# Antibody Fv variants against a TfoX N-terminal domain-containing protein

A phenylalanine in a loop is the most distinctive residue of this site on the target, a bacterial TfoX N-terminal domain-containing protein. In the starting antibody Fv, side chains from both the heavy chain (HC) and the light chain (LC) gather around its ring. All structures and binding outcomes here are computer predictions, not measurements.

Target: MTMSPNFREYLVDQLEPFGPVTAKRMFGGGGLFRDGTMFALIADDVLYLKADEQNQADFEDRGMGPFFYEKKDRKEPVKMSYWEVPPNVLEDPGELCQWAVRAWEAARRSGTGKKNKKKAGAAPGGAQ

Starting Fv: VH: QITLKESGPTLVKPTQTLTLTCTFSGFSADDENVILSWIRQPPGKALEWLASIYGLEAFFYNPSLKSRLTVTKDTSKNQVVLTMTNMDPVDTATYYCARSDFLGFSYWGQGTLVTVSS VL: DIQMTQSPSSLSTSVGDRVTITCRASQDIDDYLAWYQQKPGKAPKLLIYDATNLVSGVASRFSGSGSGTDFTFTISSLQPEDVATYFCQQNGGESFTFGQGTKLEIK

Predicted structure:
């Protein structure tokens, strides 16, 4: 997995209207964060946005697929909940930001514990 | 409060397979954005990253050791398990379980010393 | 593979002194560098992330600087409780690598 410095900087610039975005490296690739929520994955300089049942159709309608990685001991690739951004969306900051909002909302739904998750164990510094 | 604890054998013979379990608490085991890692430190030497699991099933391995390592995660037990095959005396080290929060390895277990000798 | 070269390997100095430890990466890692403190028999403790950012709750006498390939860790005024081994770790590549460490002692 790779996130080049030029691609990182390009994405942060394209997403400026969406809000302050932090890019962090992870195993050579990267994650994009807003307000502590990871909404995007970068692998091999390809941008993938978080999707769930509410926005996944946007990707499928454009012929895009989810990020897969090959697990060492499995015959089938592991599907992740991050989907490839269409090139025409990536190149248009206005549209990219709209897709990023939906991805951020999907990430919030996934990570916020919308139900009776206990409030005990608020993690010290760097909580998810 | 976040805790991690390593458990398993402290003595292993050469060629045997090591299995270590990291039991954790204080965070959701099924959180897609949590990174759990195995890191070892031979006595008096530098730390060496072995493997990580990102979320539920995204596994990453140190390339120099990849053929010997397997990591699994059991969310129902709050456990991450390391299996390392064909142990050798040079693999003698303290083995740590750690959690990354994208700042670095912020939370560490106390470690378990594994000695490989006949 | 990104190698981290740390200097010096050991350092003996007095309480109150300024301590400087350096790390050099074998390739450009931007600011993706962390500093750790490790006391004998204990797990490492993260002090600094992204080269310059102090972890919440860590004493302000600790600081970091640098980017690219050359990084510096500083203790502005050494305290007795700072006796430990310090090391850097890069996370700018596809794997994580650690410096060999600097053993810090008080004269």
């Amino acid at each position: 997995m790779t996130m080049s410095p030029n691609f990182r900087e390009y994405l942060v610039d394209q997403l400026e209207p969406f809000g302050p975005v932090t890019a962090k490296r992870m195993f050579g690739g990267g994650g994009l964060f807003r307000d502590g929520t990871m909404f995007a994955l970068i692998a091999d300089d390809v941008l993938y946005l978080k999707a769930d049942e509410q926005n996944q159709a946007d990707f499928e309608d454009r012929g895009m697929g989810p990020f897969f990685y090959e697990k060492k001991d499995r015959k089938e690739p592991v599907k992740m909940s991050y989907w490839e951004v269409p090139p025409n969306v990536l190149e248009d900051p206005g549209e990219l930001c709209q897709w990023a909002v939906r991805a951020w909302e999907a990430a919030r739904r996934s990570g916020t514990g919308k139900k009776n998750k206990k409030k005990a164990g608020a993690a010290p510094g760097g909580a998810q | 409060q976040i805790t991690l604890k390593e458990s398993g054998p402290t003595l292993v013979k050469p060629t045997q397979t090591l299995t270590l379990t990291c039991t954790f608490s204080g965070f959701s085991a099924d959180d897609e954005n949590v990174i759990l890692s195995w890191i070892r430190q031979p006595p008096g030497k530098a730390l060496e990253w072995l493997a990580s699991i990102y979320g539920l099933e995204a596994f990453f391995y140190n390339p120099s050791l990849k053929s010997r390592l397997t990591v699994t995660k059991d969310t129902s037990k709050n456990q991450v398990v390391l299996t390392m095959t064909n142990m050798d005396p040079v693999d003698t080290a303290t083995y740590y379980c750690a959690r990354s929060d994208f700042l670095g390895f912020s939370y560490w277990g106390q470690g378990t010393l594994v000695t490989v000798s006949s | 593979d990104i190698q981290m070269t740390q200097s010096p390997s050991s350092l003996s100095t007095s309480v109150g002194d300024r301590v400087t430890i350096t790390c050099r990466a074998s390739q450009d890692i931007d600011d993706y560098l962390a500093w750790y403190q490790q006391k004998p028999g204990k797990a490492p403790k993260l002090l600094i992330y992204d080269a310059t950012n102090l972890v919440s709750g860590v004493a302000s006498r600790f600081s970091g600087s640098g980017s690219g390939t050359d990084f510096t860790f500083t203790i502005s005024s050494l305290q007795p409780e700072d006796v430990a081994t310090y090391f850097c770790q890069q996370n700018g590549g596809e794997s994580f690598t650690f410096g060999q460490g600097t053993k810090l002692e008080i004269k």

Numbering runs sequentially along each chain and follows no antibody scheme. Residues marked HC or LC belong to the binder, and all others, including that phenylalanine, Phe27, belong to the target.

## HC Phe102Glu

By the model's reckoning, the HC Phe102Glu variant is a stronger binder than the starting design. In CDR-H3, the old ring lies against target Lys24, Met26 and Phe33, and of these the glutamate keeps only Phe33.

The pose also shifts: HC Asp31 reaches Gly111, and HC Tyr54 leaves Met26 to touch and hydrogen bond with Tyr82. An acid may suit the neighbourhood of Lys24, but the gain could equally come from this rearrangement. The mutation is carried forward.

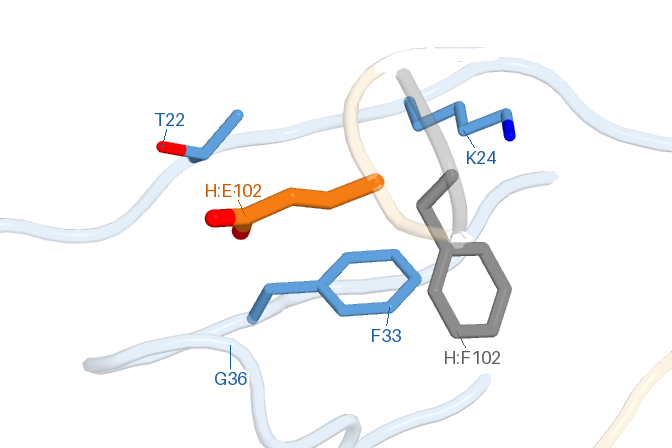
HC Phe102Glu, with the old binder laid onto the new pose, the old side chain gray, the new one orange, and target Thr22, Lys24, Phe33 and Gly36 blue. Each close-up shows one of several predicted models, with close polar atoms joined by dashes; the discussion ignores those that don't recur across predictions.

## HC Ile35Thr/LC Tyr32Arg

In terms of predicted binding, HC Ile35Thr/LC Tyr32Arg makes the Fv far inferior to the best design so far. Beforehand, HC Ile35 in CDR-H1 rests against target Met26 and Phe27, while LC Tyr32 in CDR-L1 hydrogen bonds to Arg8 and leans on Arg25.

The variant cannot be placed reliably, so its contacts are unknown. Threonine offers less hydrophobic surface, and arginine would bring positive charge up to the target's own arginines. Either could be responsible, and neither is kept.

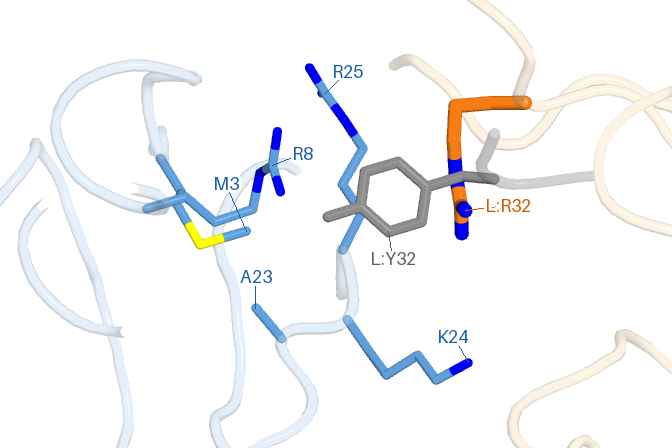
LC Tyr32Arg with target Met3, Arg8, Ala23, Lys24 and Arg25.

## HC Gly104Gln

With HC Gly104Gln, predicted affinity for the target worsens. The CDR-H3 glycine only grazes target Lys24, and the variant has no dependable pose. Glutamine may crowd the loop or disfavor a backbone shape that glycine allows, but the contacts do not settle this. Glycine stays.

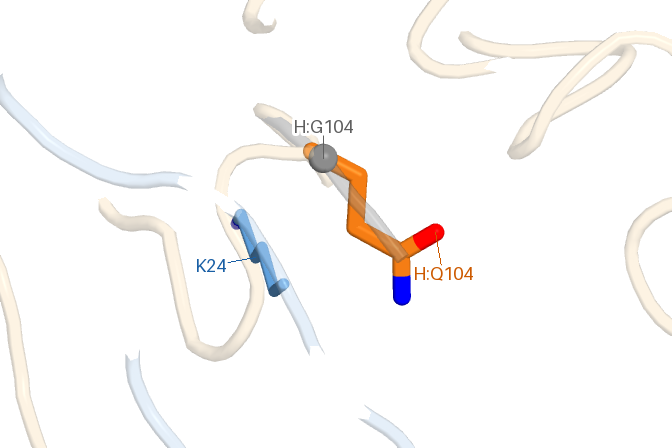
HC Gly104Gln near target Lys24, with the variant laid onto the earlier design's pose.

## LC Asp30Arg/Gly93Tyr

The binder carrying LC Asp30Arg/Gly93Tyr is predicted to fall far short of the best design so far. LC Asp30 in CDR-L1 forms a salt bridge with target Arg8, and LC Gly93 in CDR-L3 shares a backbone hydrogen bond with Gly28.

No trustworthy arrangement emerges for the variant. Reversing the charge beside Arg8 plausibly causes repulsion, and a bulky ring might disturb the backbone pairing, but this trial cannot separate the effects. Both mutations are dropped.

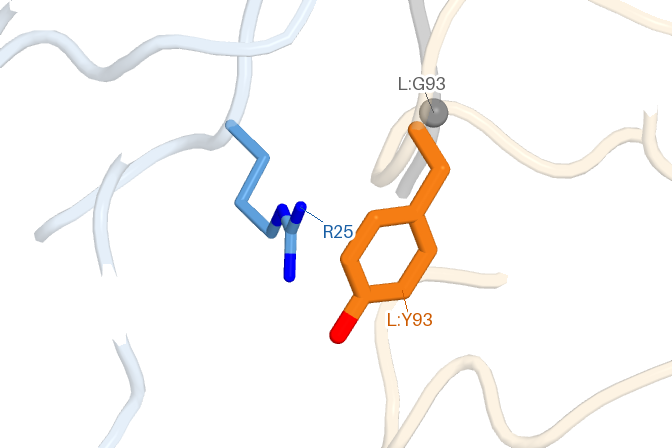
LC Gly93Tyr near target Arg25, with the variant laid onto the earlier design's pose.

## HC Ala58Val

Under HC Ala58Val, computed binding is essentially unaffected. Either side chain at this CDR-H2 position sits against Tyr69 and Met80 in the target's loops. The pose shifts and HC Tyr54 stops packing against Tyr82. The extra methyl groups find no new partner, and alanine is retained.

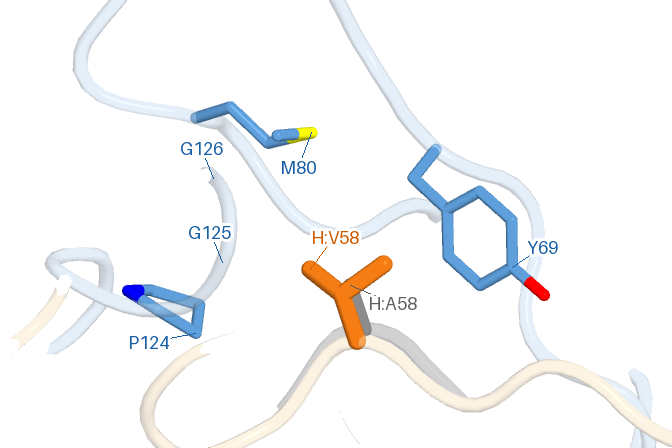
HC Ala58Val with target Tyr69, Met80 and Pro124 to Gly126.

## LC Tyr32Asp

The model rates the LC Tyr32Asp variant a stronger binder than the best design so far. Where tyrosine offers a hydrogen bond to target Arg8, aspartate forms salt bridges with Arg8 and Arg25 and still rests against the latter. Charge pairing is the likely benefit, which would also fit the poor result of the pair containing LC Tyr32Arg.

Nearby, LC Asn91 gains a hydrogen bond to the Arg25 backbone as LC Gly92 loses its own bond to that residue. HC Glu57 also comes against Val78. The aspartate is carried forward.

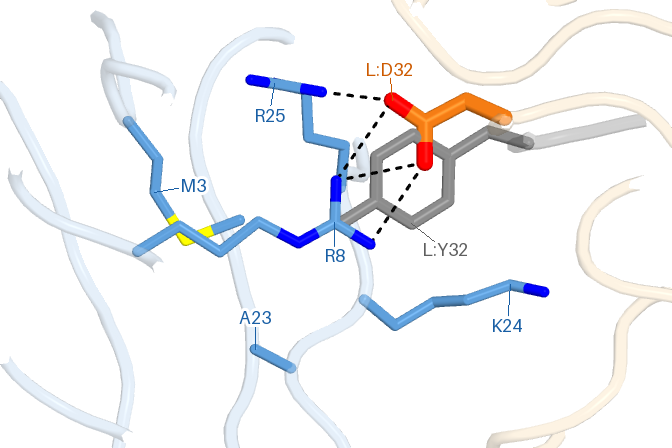
LC Tyr32Asp with target Met3, Arg8, Ala23, Lys24 and Arg25.

## HC Ser100Phe

In modelled binding, HC Ser100Phe makes the Fv superior to the best design so far. The CDR-H3 serine has no lasting contact with the target, whereas phenylalanine reaches Lys24 and Met26. The ring probably fills unused space, since both methionine and the hydrocarbon stem of lysine offer nonpolar surface. The mutation is kept.

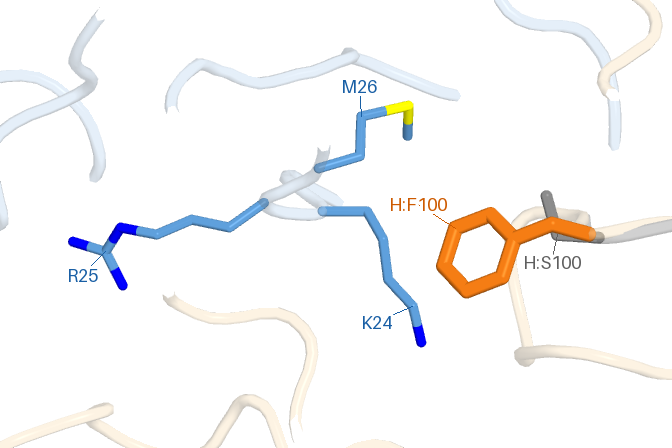
HC Ser100Phe with target Lys24, Arg25 and Met26.

## HC Asn33Ser/Phe59Glu

With HC Asn33Ser/Phe59Glu, predicted affinity improves. In CDR-H1, serine keeps asparagine's contact with target Met38 but gives up hydrogen bonds to Tyr82 and the Ala107 backbone. In CDR-H2, glutamate preserves the backbone hydrogen bond to Tyr69 and adds packing and a salt bridge with Lys71.

The new charge pair is a plausible contributor, but neither mutation is tested alone, so the credit belongs to the combination. Both are carried forward.

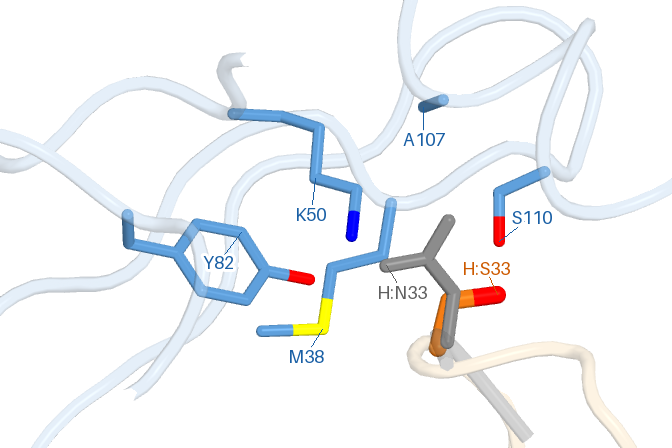
HC Asn33Ser with target Met38, Lys50, Tyr82, Ala107 and Ser110.

## HC Glu32His/Glu57Asp

The binder carrying HC Glu32His/Glu57Asp roughly matches the best design so far in predicted binding. In CDR-H1, histidine loses glutamate's salt bridge to target Lys50 and hydrogen bond to Ser81, and only brushes that area. In CDR-H2, the shorter aspartate gives up a Lys71 salt bridge and contact with Val78, settling against Met80.

Meanwhile HC Ser33 gains contact with Thr37 and a hydrogen bond to the Met38 backbone, which may offset the losses. Neither mutation is adopted.

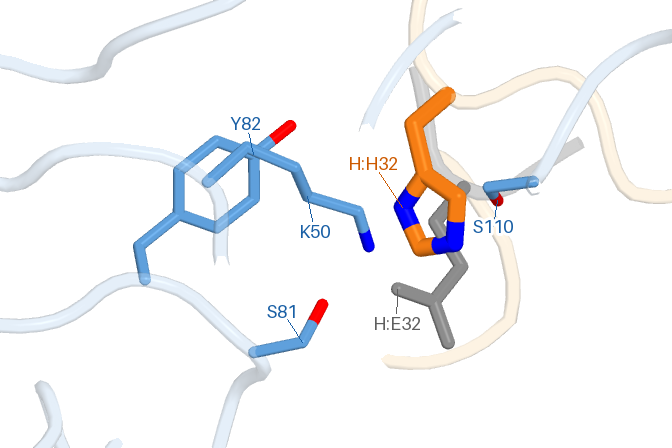
HC Glu32His with target Lys50, Ser81, Tyr82 and Ser110.

## LC Gly93Arg

Under LC Gly93Arg, modelled binding is about the same. The hydrogen bond with target Gly28 joins backbone to backbone and survives the change, while the arginine side chain adds no contact.

The position can evidently hold a large residue. That points toward LC Asp30Arg as the problem in the earlier pair, although tyrosine need not behave like flexible arginine. Glycine stays.

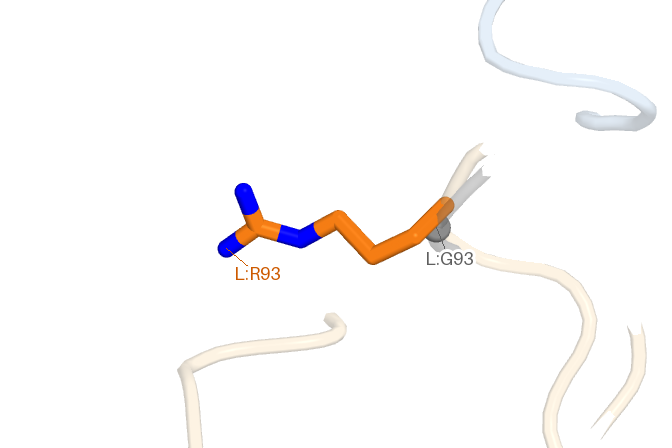
LC Gly93Arg, with no target residue close enough to be drawn.

## HC Ser52Tyr

By the model's reckoning, the HC Ser52Tyr variant is a far weaker binder than the best design so far. Both serine and tyrosine at this CDR-H2 position touch target Phe27, but with tyrosine present, LC Phe96 loses its contact with that ring. The larger side chain probably crowds the pocket that the two chains form around Phe27. Serine is retained.

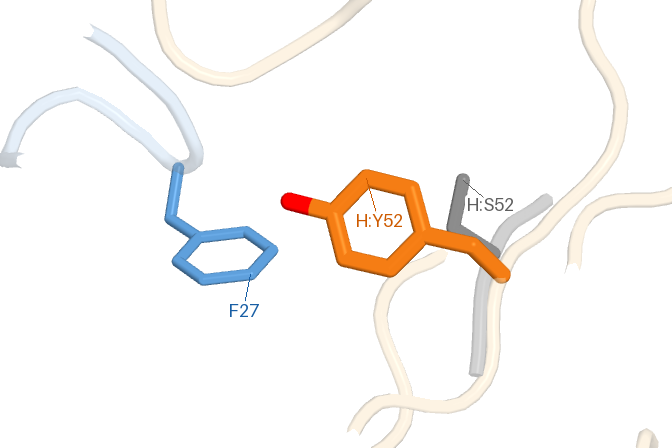
HC Ser52Tyr with target Phe27.

## HC Glu57Ile

In terms of expected binding, HC Glu57Ile leaves the Fv on par with the best design so far. Isoleucine keeps the contact with target Val78 and forfeits the salt bridge to Lys71. As in the trial containing HC Glu57Asp, that bridge seems dispensable, perhaps because HC Glu59 also pairs with Lys71. The mutation is not kept.

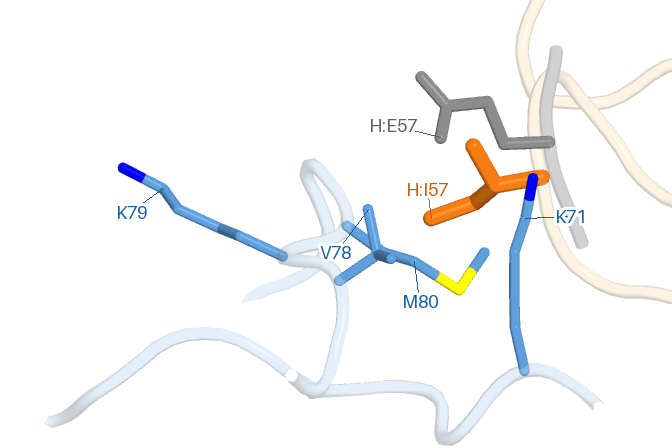
HC Glu57Ile with target Lys71, Val78, Lys79 and Met80.

## LC Asp32Pro

With LC Asp32Pro, computed affinity worsens. The salt bridges to target Arg8 and Arg25 disappear, and proline makes no consistent contact in their place. This supports the value of negative charge here, though proline may also distort CDR-L1. Aspartate stays.

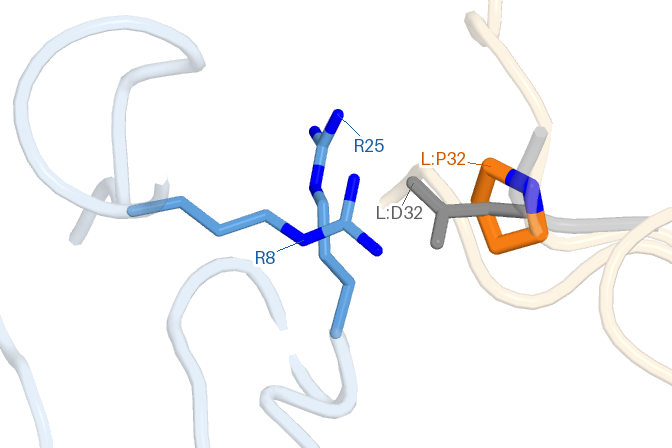
LC Asp32Pro with target Arg8 and Arg25.

## HC Tyr54Leu

The binder carrying HC Tyr54Leu is predicted to outperform the best design so far. The CDR-H2 tyrosine touches target Met38 and Met80 and hydrogen bonds to Tyr82, whereas leucine touches only Met38. Elsewhere, HC Glu32 gains contact with Ser110, HC Glu57 leaves Val78, and LC Glu94 leaves Phe27.

These changes are mostly losses and do not readily explain the result. The smaller, aliphatic side chain may simply fit better beside Met38. Leucine is carried forward.

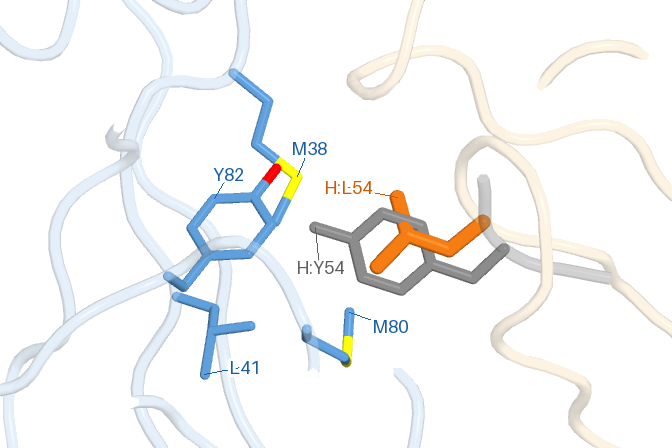
HC Tyr54Leu with target Met38, Leu41, Met80 and Tyr82.

## HC Asp31Asn

Under HC Asp31Asn, predicted binding is effectively unchanged. Acid and amide alike rest against target Gly111 in a helix, suggesting that this CDR-H1 contact does not depend on charge. HC Ser33 gains a hydrogen bond to the Met38 backbone without evident benefit. Aspartate is retained.

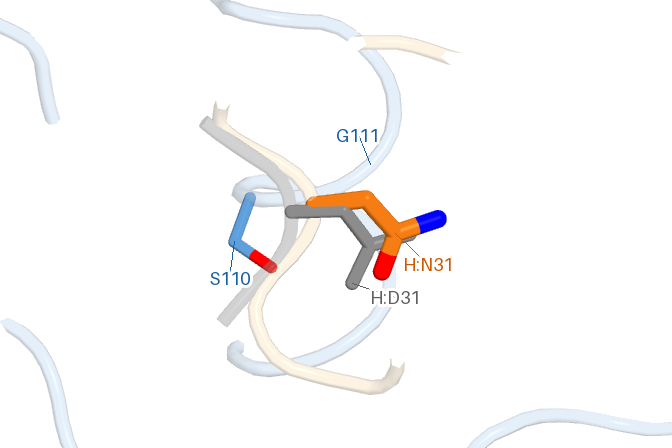
HC Asp31Asn with target Ser110 and Gly111.

## HC Asn33Ser/Tyr54Leu/Phe59Glu/Ser100Phe/Phe102Glu with LC Tyr32Asp

This combination ranks highest in the series and is predicted to bind far better than the starting Fv, with a confidently modelled interface.

Final Fv: VH: QITLKESGPTLVKPTQTLTLTCTFSGFSADDESVILSWIRQPPGKALEWLASILGLEAEFYNPSLKSRLTVTKDTSKNQVVLTMTNMDPVDTATYYCARFDELGFSYWGQGTLVTVSS VL: DIQMTQSPSSLSTSVGDRVTITCRASQDIDDDLAWYQQKPGKAPKLLIYDATNLVSGVASRFSGSGSGTDFTFTISSLQPEDVATYFCQQNGGESFTFGQGTKLEIK

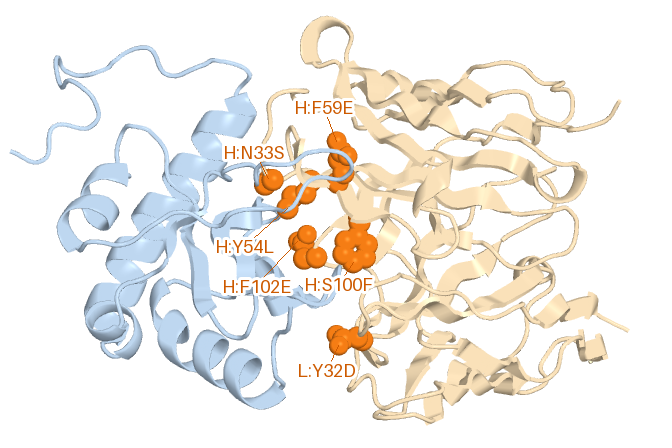
The whole final complex, with the target pale blue, the binder pale orange and the side chains that differ from the start as orange spheres.

## What this target wants from a binder

The predictions favor a snug pocket for target Phe27, lined by hydrophobic HC Ile35, HC Trp49, HC Phe60 and LC Phe96, with a small residue at HC 52. Beside it, they favor an aromatic ring at HC 100 against Lys24 and Met26, and leucine over tyrosine at HC 54 against Met38.

Around this core, they favor acids facing the target's basic residues. The clearest case is LC Asp32 with Arg8 and Arg25, joined in the final model by LC Asp30 and LC Asp31. LC Asp50 pairs with Lys24, and HC Glu59, favored together with HC Ser33, pairs with Lys71. Glutamate is also preferred to phenylalanine at HC 102, although it forms no salt bridge.

HC 31, HC 57, HC 58 and LC 93 each tolerate a substitution without predicted gain, as does HC 32 within a pair. The predictions argue against bulk at HC 52, glutamine in place of HC Gly104, and proline at LC 32. Less certainly, since the evidence comes from paired mutations, they also argue against positive charge in CDR-L1 opposite the target's arginines.